# A helical minibinder for a Stenotrophomonas carboxypeptidase regulatory-like domain

How can a few helices grip a patch of strands and loops where greasy side chains lie beside polar amides and exposed backbone? The greasy groups favor burial, but any polar group buried with them gives up water and needs a new partner. This is the problem posed by our target, a carboxypeptidase regulatory-like domain-containing protein from Stenotrophomonas. All structures and binding effects here are predicted by computation, and none is measured in a laboratory.

Target sequence: MAALVLWLAAGIASAAQVRGRVDFYGPSGVFPMVNAQVMLCAAPGACPAATVTGADGMYYLQIPPGNYLLVINGMTKQQLQVPNVPLFDVPPLPGNR

Starting binder, 81 residues: DVEEAIKFFAEEMDEDDAFSGIVSYLTYLRKKGELTPEIVRKFEKLLRELFDKDPEANEAMFEANLKLIEKLLEELEKENQ

In silico complex, binder last:
Amino acid sequence: MAALVLWLAAGIASAAQVRGRVDFYGPSGVFPMVNAQVMLCAAPGACPAATVTGADGMYYLQIPPGNYLLVINGMTKQQLQVPNVPLFDVPPLPGNR
Amino acid sequence: DVEEAIKFFAEEMDEDDAFSGIVSYLTYLRKKGELTPEIVRKFEKLLRELFDKDPEANEAMFEANLKLIEKLLEELEKENQ
């Protein structure tokens, strides 16, 4: 018990997992946006975390707590304050709006 | 329906967004059981046309999405055997 507690405390200090879904507003309705580039940027041109969405439209990023711009396919969508938590869920966002 | 989607991607979107949108739409059709190799080939042609007409198009995004389309086509043709 004590050793696991020390391990968890040390691991919590490094980064949060940020996850969310990107939706495509298409001709036949709204569906998951596949292979959309998702970045968290501290400033224009300074994007320490980047990934792409999968077939379910989901993305997963690791980044220290802080204030970022959430950028999807080169378009800034919103400011995102990442708290000091192990997992941070972002509400779904349109990729093409 | 497919022809209306082609017009949507060709006429109403920035080309880089259309690359992800096309793959997203094909994935959607596949989940509905409505995707055929003929449809995939039409959208691969559209993807190439969009890339060729825009000198500012993102080459890395084009290539990544083209590979996904070609994988979809390969999987569909394998299922028909």

At the outset, the binder's first helix lies against the target's Phe24, Gly26 and Pro27. Its second helix covers the target's Phe31 and Val34 and forms hydrogen bonds to Asn73 and the backbone of Val34 and Ala55. Each design is built on the current lead, the best so far, and compared with it.

## 1. D14N and Y28H

Should we expect D14N with Y28H to boost binding? Yes, a boost is predicted, and this design becomes the current lead.

In helix 2, the binder's Tyr28 touches the target's Ser28 and Phe31, whereas the smaller histidine keeps only Phe31. Binder position 14, in a loop, sheds a negative charge but has no stable contact before or after. The contacts do not explain the gain, and neither swap can claim it alone.

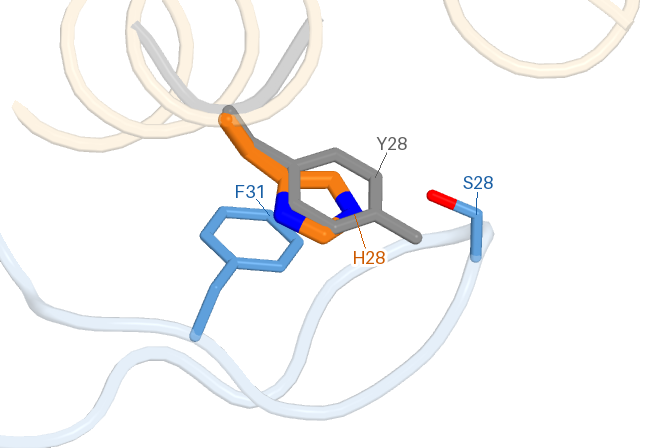
Y28H beside the target's Ser28 and Phe31, with the old side chain gray, the new one orange and target residues blue. Dashes in these pictures mark polar contacts in a single prediction; a bond that most other predictions lack is treated as absent in the text.

## 2. F9L, D17E and L68R

Would F9L, D17E and L68R compromise the binder's hold? Probably not; the predicted hold stays about the same, and we keep the current lead.

The binder's Leu9 retains the target's Phe24 but loses Pro27, and Glu17 meets the target's Asn96 as aspartate did. In helix 4, Arg68 only grazes the target's Asn35, against which leucine packed. The target's Pro27 also loses binder Ala5 and Tyr25 but gains Glu4, so losses and gains may cancel.

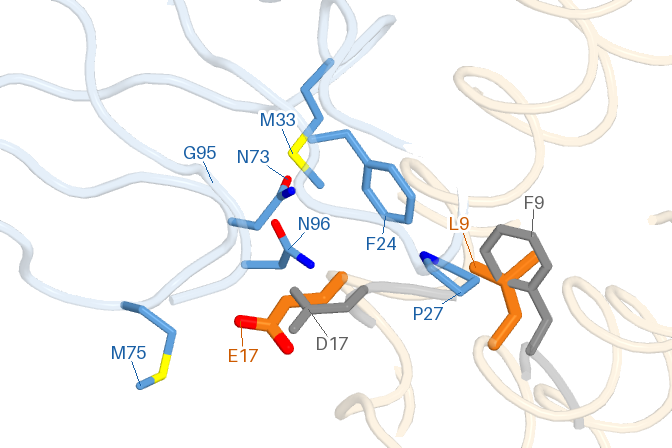
D17E and F9L, with target residues including Phe24, Pro27 and Asn96.

## 3. F9L and D16N

After F9L and D16N, does the binder bind more or less avidly? Apparently neither; predicted binding is about level, and the lead stands.

Again the binder's Leu9 keeps the target's Phe24 and releases Pro27. Binder residue 16 merely brushes the target's Asn73 in either form, while neighboring Asp17 gains a hydrogen bond to it. Position 9 seems able to manage without an aromatic ring.

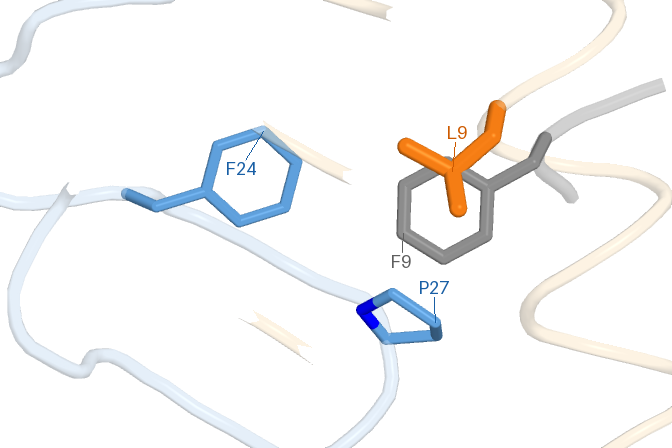
F9L beside the target's Phe24 and Pro27.

## 4. D16N and D52K

Is the design with D16N and D52K better, worse or the same? About the same, by prediction, so neither swap is kept.

The binder's Asn16 loses its faint touch on the target's Asn73, and position 52, in helix 3, makes no lasting contact with either charge. Making the binder more positive at these peripheral spots appears to matter little.

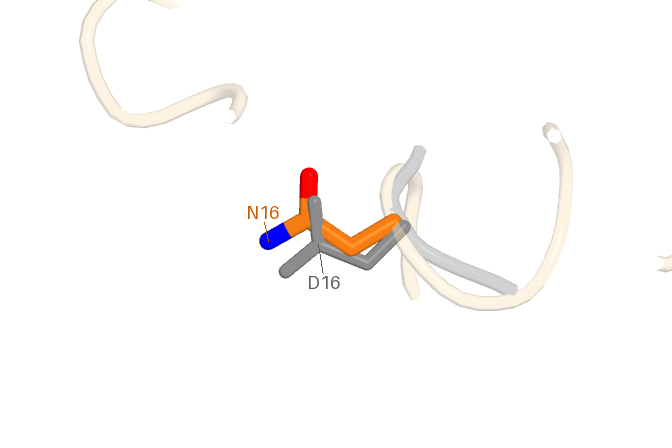
D16N, with no target residue near enough to be drawn.

## 5. F9L, S24Q and K31D

Judge F9L, S24Q and K31D together: does binding drop? Yes, the prediction drops steeply, and the design is set aside.

No reliable bound arrangement emerges, so we reason from the lead. There, the binder's Ser24 nestles against the target's Phe31 and hydrogen-bonds to the Val34 backbone, while binder Lys31 bonds to the target's Ala55 backbone. Glutamine may be too long for the first job, and aspartate cannot donate a hydrogen bond as lysine does. Since F9L has been tolerated, suspicion falls on these two.

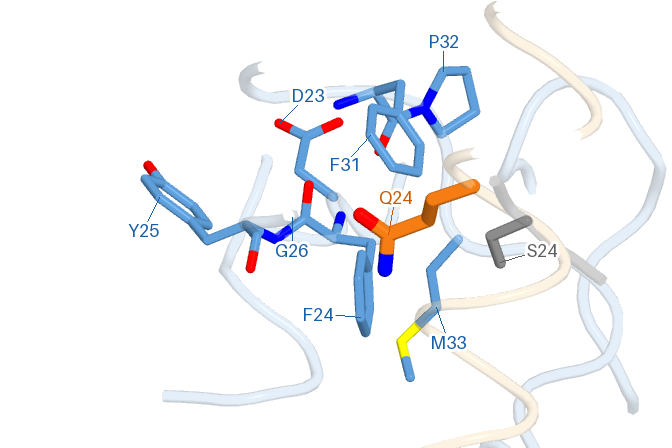
S24Q laid onto the earlier design's pose, near target residues including Phe24, Phe31 and Met33.

## 6. F8E and Y25R

Can we order F8E with Y25R without worrying about losing binding? No, predicted binding falls sharply, and the lead is unchanged.

In the lead, the binder's Phe8 covers the target's Gly26 and Pro27, and binder Tyr25 rests on the target's Pro27 and Phe31. Both rings give way to charges, and the complex can no longer be modelled with confidence. Charged groups are costly to strip of water, and these nonpolar partners probably offer little in return.

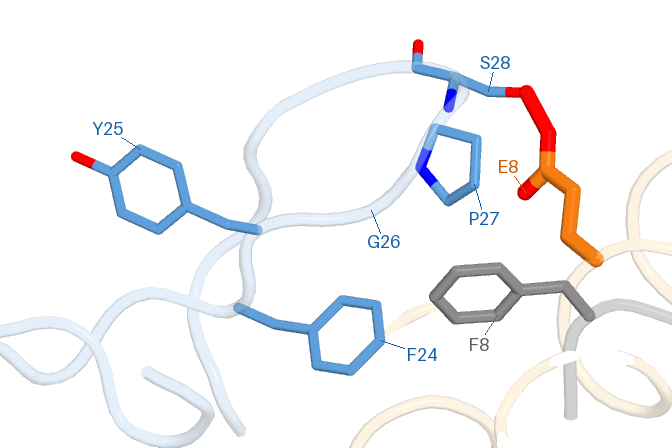
F8E beside the target's stretch from Phe24 to Ser28.

## 7. F8W and V23A

Should we expect F8W with V23A to strengthen binding? Yes, the prediction improves, and both swaps enter the new lead.

The binder's Trp8 keeps the target's Gly26 and Pro27 and also reaches Phe24. In helix 2, Ala23 only skims the target's Val34, where valine packed against it. The broader ring may bury more surface, or the smaller residue may let the helix settle; this design cannot tell us which.

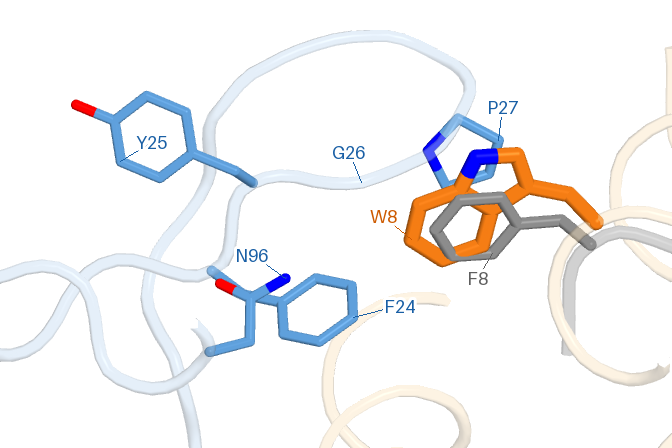
F8W with the target's Phe24, Tyr25, Gly26, Pro27 and Asn96.

## 8. D16N and S20V

Would D16N with S20V loosen the hold? That is unlikely; the computed hold is much the same, and the lead stays.

Binder position 20, in helix 2, trades serine's hydrogen bond to the target's Asn73 for valine's contact with Met33, while position 16 remains out of touch. A small nonpolar contact seems to be worth roughly as much as the polar one it replaces.

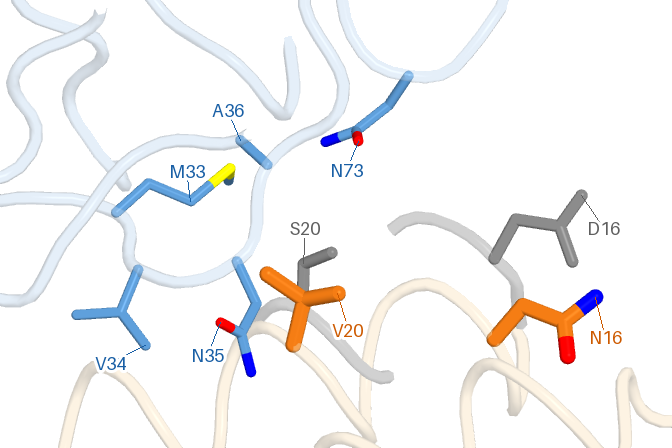
S20V and D16N, with the target's Met33 through Ala36 and Asn73.

## 9. E15P and A60E

With E15P and A60E, is binding more or less avid? Neither, the prediction suggests, and the swaps are not carried forward.

Neither binder position steadily engages the target, before or after. Proline is probably tolerated because position 15 begins helix 2, where its missing backbone NH costs little. The binder's Ser20 and Asn65 pick up contacts with the target's Asn35, to no evident benefit.

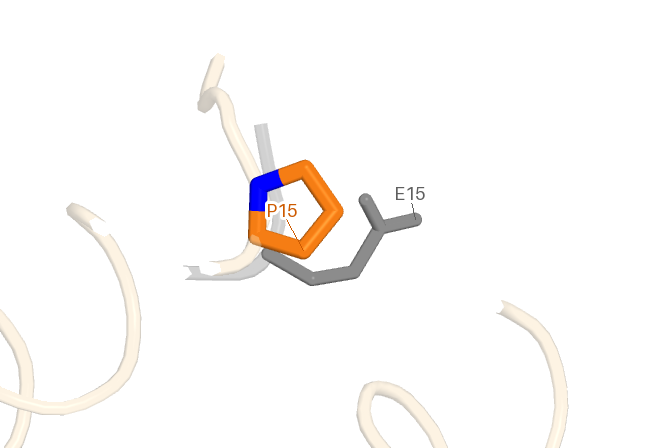
E15P, with no target residue within drawing range.

## 10. W8F, F9L and S20M

Is the design with W8F, F9L and S20M better, worse or the same? Better, as predicted, and it takes over as the current lead.

The binder's Met20 gives up serine's hydrogen bond but stretches across the target's Met33, Asn35, Ala36 and Asn73. In helix 1, the restored Phe8 covers the target's Phe24 and Pro27, and Leu9 keeps Phe24. Binder Glu4 now packs against the target's Pro27 and hydrogen-bonds to Ser28, while binder Ala23 settles onto Val34. Methionine's flexible reach is an appealing explanation, although three swaps arrive together.

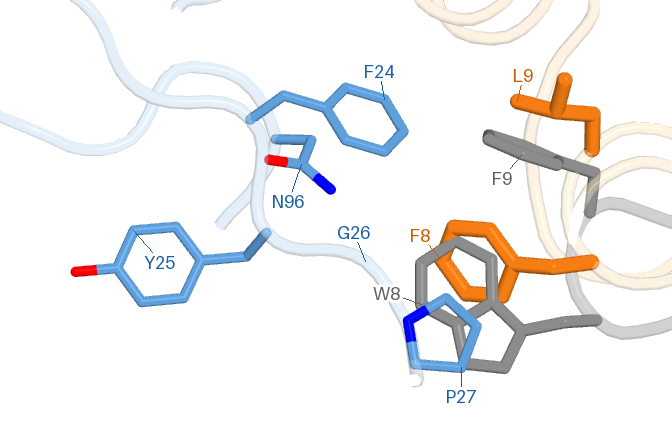
W8F and F9L beside target residues including Phe24, Gly26 and Pro27.

## 11. E4M, F8P and S24E

Weigh up E4M, F8P and S24E: does binding fall? Yes, it is predicted to fall a long way, so we keep the lead.

The model finds no dependable placement. Methionine cannot reproduce binder Glu4's hydrogen bond to the target's Ser28. Proline removes a packing ring and may kink helix 1. Glutamate puts bulk and charge where the binder's Ser24 fits against the target's Phe24 and Phe31. Any of these could be responsible.

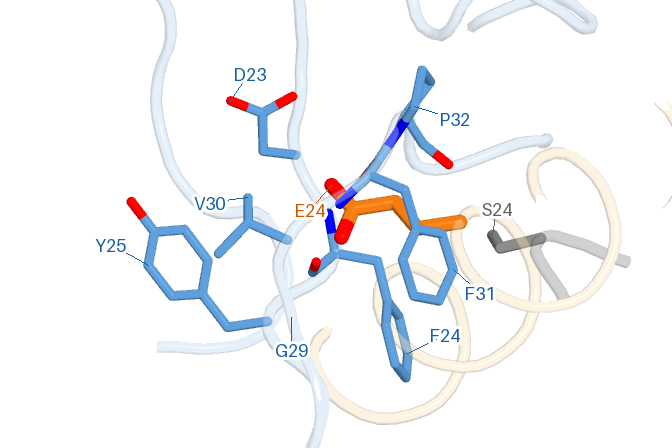
S24E laid onto the earlier design's pose, near target residues including Phe24, Phe31 and Pro32.

## 12. M20V and T27V

Could we order M20V with T27V and count on keeping binding? No, a large loss is predicted, and both swaps are dropped.

The binder's Val20 reaches only the target's Met33, abandoning Asn35, Ala36 and Asn73. Binder Val27 keeps the target's Val34 but loses threonine's contact with Ala55. Why was valine harmless at position 20 in design 8? There it replaced serine, whereas here it replaces a side chain with much wider coverage, which plausibly costs more.

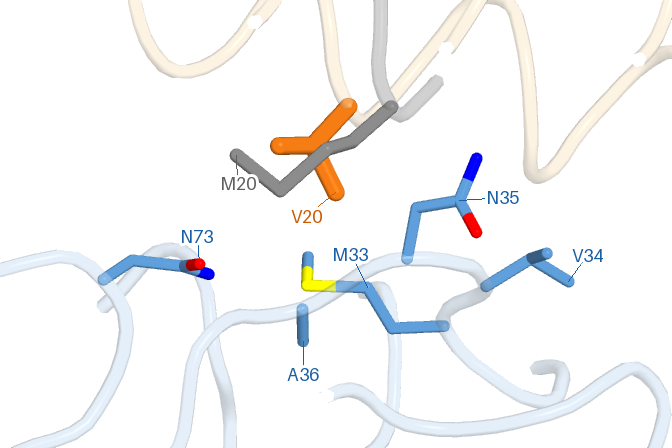
M20V with the target's Met33, Val34, Asn35, Ala36 and Asn73.

## 13. A5M, R48K and E56D

Should we expect a boost from A5M, R48K and E56D? No, expect a decline in predicted binding; the lead remains.

The binder's Met5 reaches the target's Phe24, Pro27 and Phe31, where alanine had no stable contact, and the other two swaps stay clear of the interface. Yet binder Met13 loses the target's Asn96, Ala23 loses Val34, and Tyr25 loses the target's Phe24. The added bulk may push its neighbors out of place.

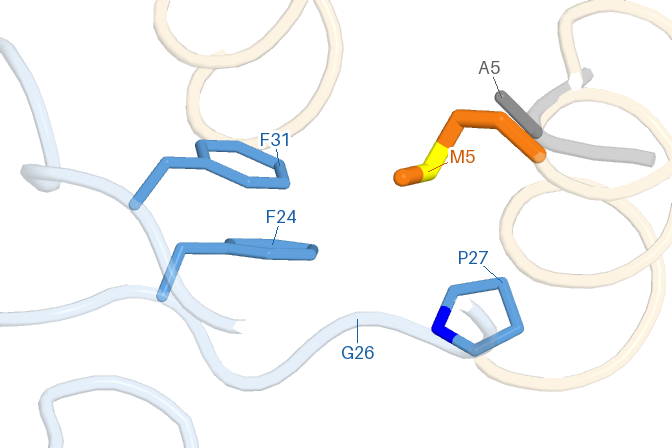
A5M among the target's Phe24, Gly26, Pro27 and Phe31.

## 14. F8T, S24Q and Y25F

Would F8T, S24Q and Y25F weaken the binder's grip? Yes, severely according to the prediction, and none is adopted.

No trustworthy complex is obtained. In the lead, all three binder residues touch the target's Phe24. Threonine offers far less surface than Phe8, and glutamine again enlarges the snug Ser24. Y25F removes only a hydroxyl and looks mildest, but we cannot clear it in this company.

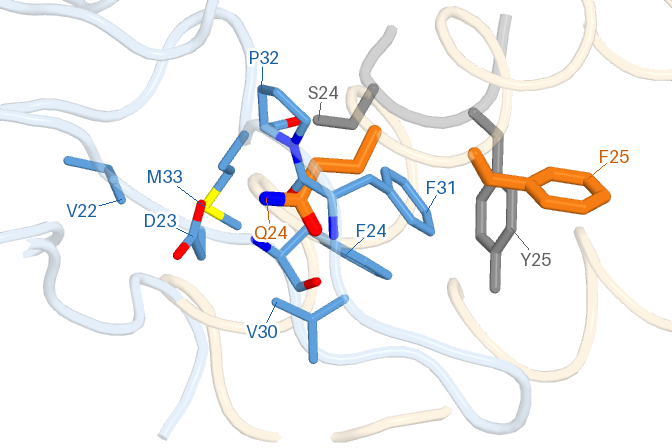
S24Q and Y25F laid onto the earlier design's pose, near target residues including Phe24 and Phe31.

## 15. M20V, M61I and A64S

After M20V, M61I and A64S, does the binder bind more or less avidly? Much less avidly, the prediction says, so the lead holds.

Binder positions 61 and 64, in helix 4, have no steady target partner in either form. Val20 again retains only the target's Met33, and binder Glu4 lets go of the target's Pro27 and Ser28. This design shares M20V with design 12, which strengthens the inference that methionine matters.

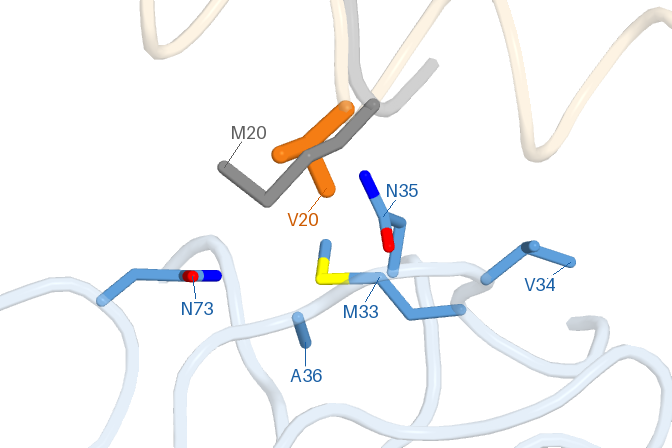
M20V beside the target's Met33 through Ala36 and Asn73.

## 16. E12L and D16N

Is the design with E12L and D16N better, worse or the same? Far worse in predicted binding, and it is set aside.

The bound arrangement becomes uncertain, although neither binder position steadily touches the target in the lead. The contacts offer no explanation. D16N was tolerated in earlier leads, which points tentatively to E12L, perhaps through an effect on the loop after helix 1.

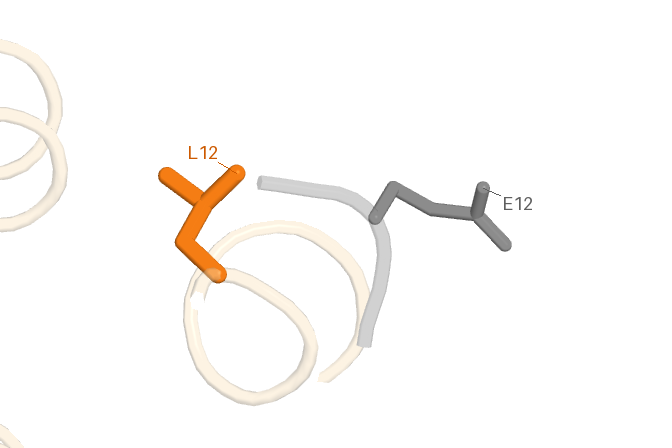
E12L laid onto the earlier design's pose, with no target residue close enough to show.

## 17. M20S, A23V and N80S

Consider M20S, A23V and N80S: does binding drop? Yes, computed binding drops heavily, and we stay with the lead.

The binder's Ser20 touches the target's Met33 and hydrogen-bonds to Asn73 and the Asn35 backbone, but loses Ala36. Binder Val23 packs against the target's Val34, as alanine did, and position 80 makes no stable contact. Binder Glu4 also loses its bond to the target's Ser28. The new hydrogen bonds seem a poor substitute for methionine's packing, though the larger residue at 23 may share the blame.

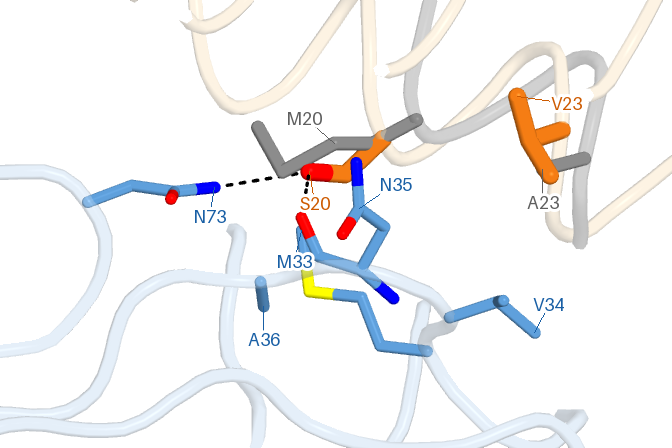
M20S and A23V with the target's Met33, Val34, Asn35, Ala36 and Asn73.

## 18. E4K, M13E and A23V

Can we order E4K, M13E and A23V without fear of losing binding? No, a steep loss is predicted, and the lead is retained.

The design yields no convincing docked structure. Lysine reverses the charge of binder Glu4, the partner of the target's Ser28. Glutamate brings a charge to the loop position where binder Met13 lies against the target's Phe24 and Asn96. Valine adds bulk beside the target's Val34. Their separate costs are unknown.

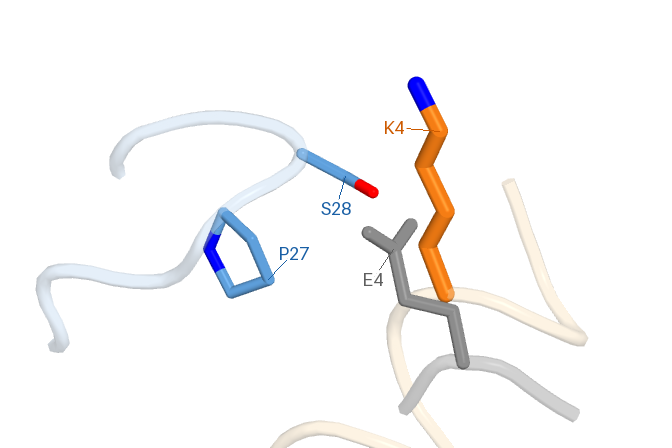
E4K beside the target's Pro27 and Ser28.

## What this target wants

The overall best is design 10, predicted to bind far better than the start, with a confidently modelled interface. It carries F9L, D14N, S20M, V23A and Y28H.

Final binder: DVEEAIKFLAEEMNEDDAFMGIASYLTHLRKKGELTPEIVRKFEKLLRELFDKDPEANEAMFEANLKLIEKLLEELEKENQ

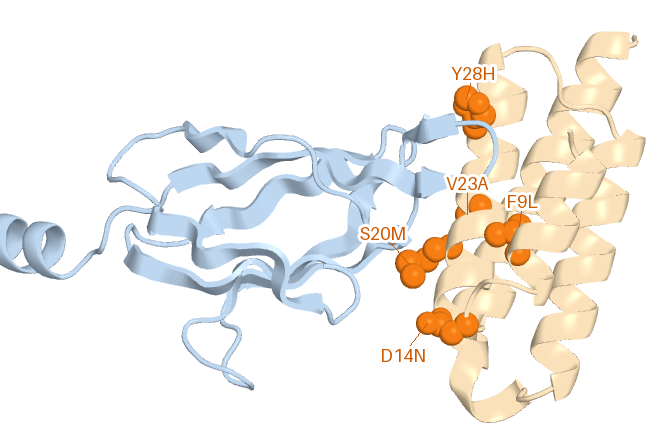
The whole final complex, with the target pale blue, the binder pale orange and side chains that differ from the start as orange spheres.

The predictions favor a nonpolar cover for the target's Phe24, Pro27 and Phe31. On the binder, that means an aromatic ring at 8, leucine or phenylalanine at 9, Met13, Tyr25 and His28. They favor a long, flexible methionine at binder position 20, spanning the target's Met33, Asn35, Ala36 and Asn73, and compact Ala23 and Thr27 against Val34.

The favored designs also keep binder Ser24, small enough to sit by the target's Phe31 while bonding to the Val34 backbone, and Lys31, bonding to the Ala55 backbone. In the best design, binder Glu4 adds a bond to the target's Ser28.

Because the swaps come in groups, the warnings are inferences. The predictions argue against charges at binder positions 8, 13 and 25, longer side chains at 24, shortening Met20, bulk at 5, proline within helix 1 and leucine at 12. An added contact appears to help only when the rest of the interface can stay seated around it.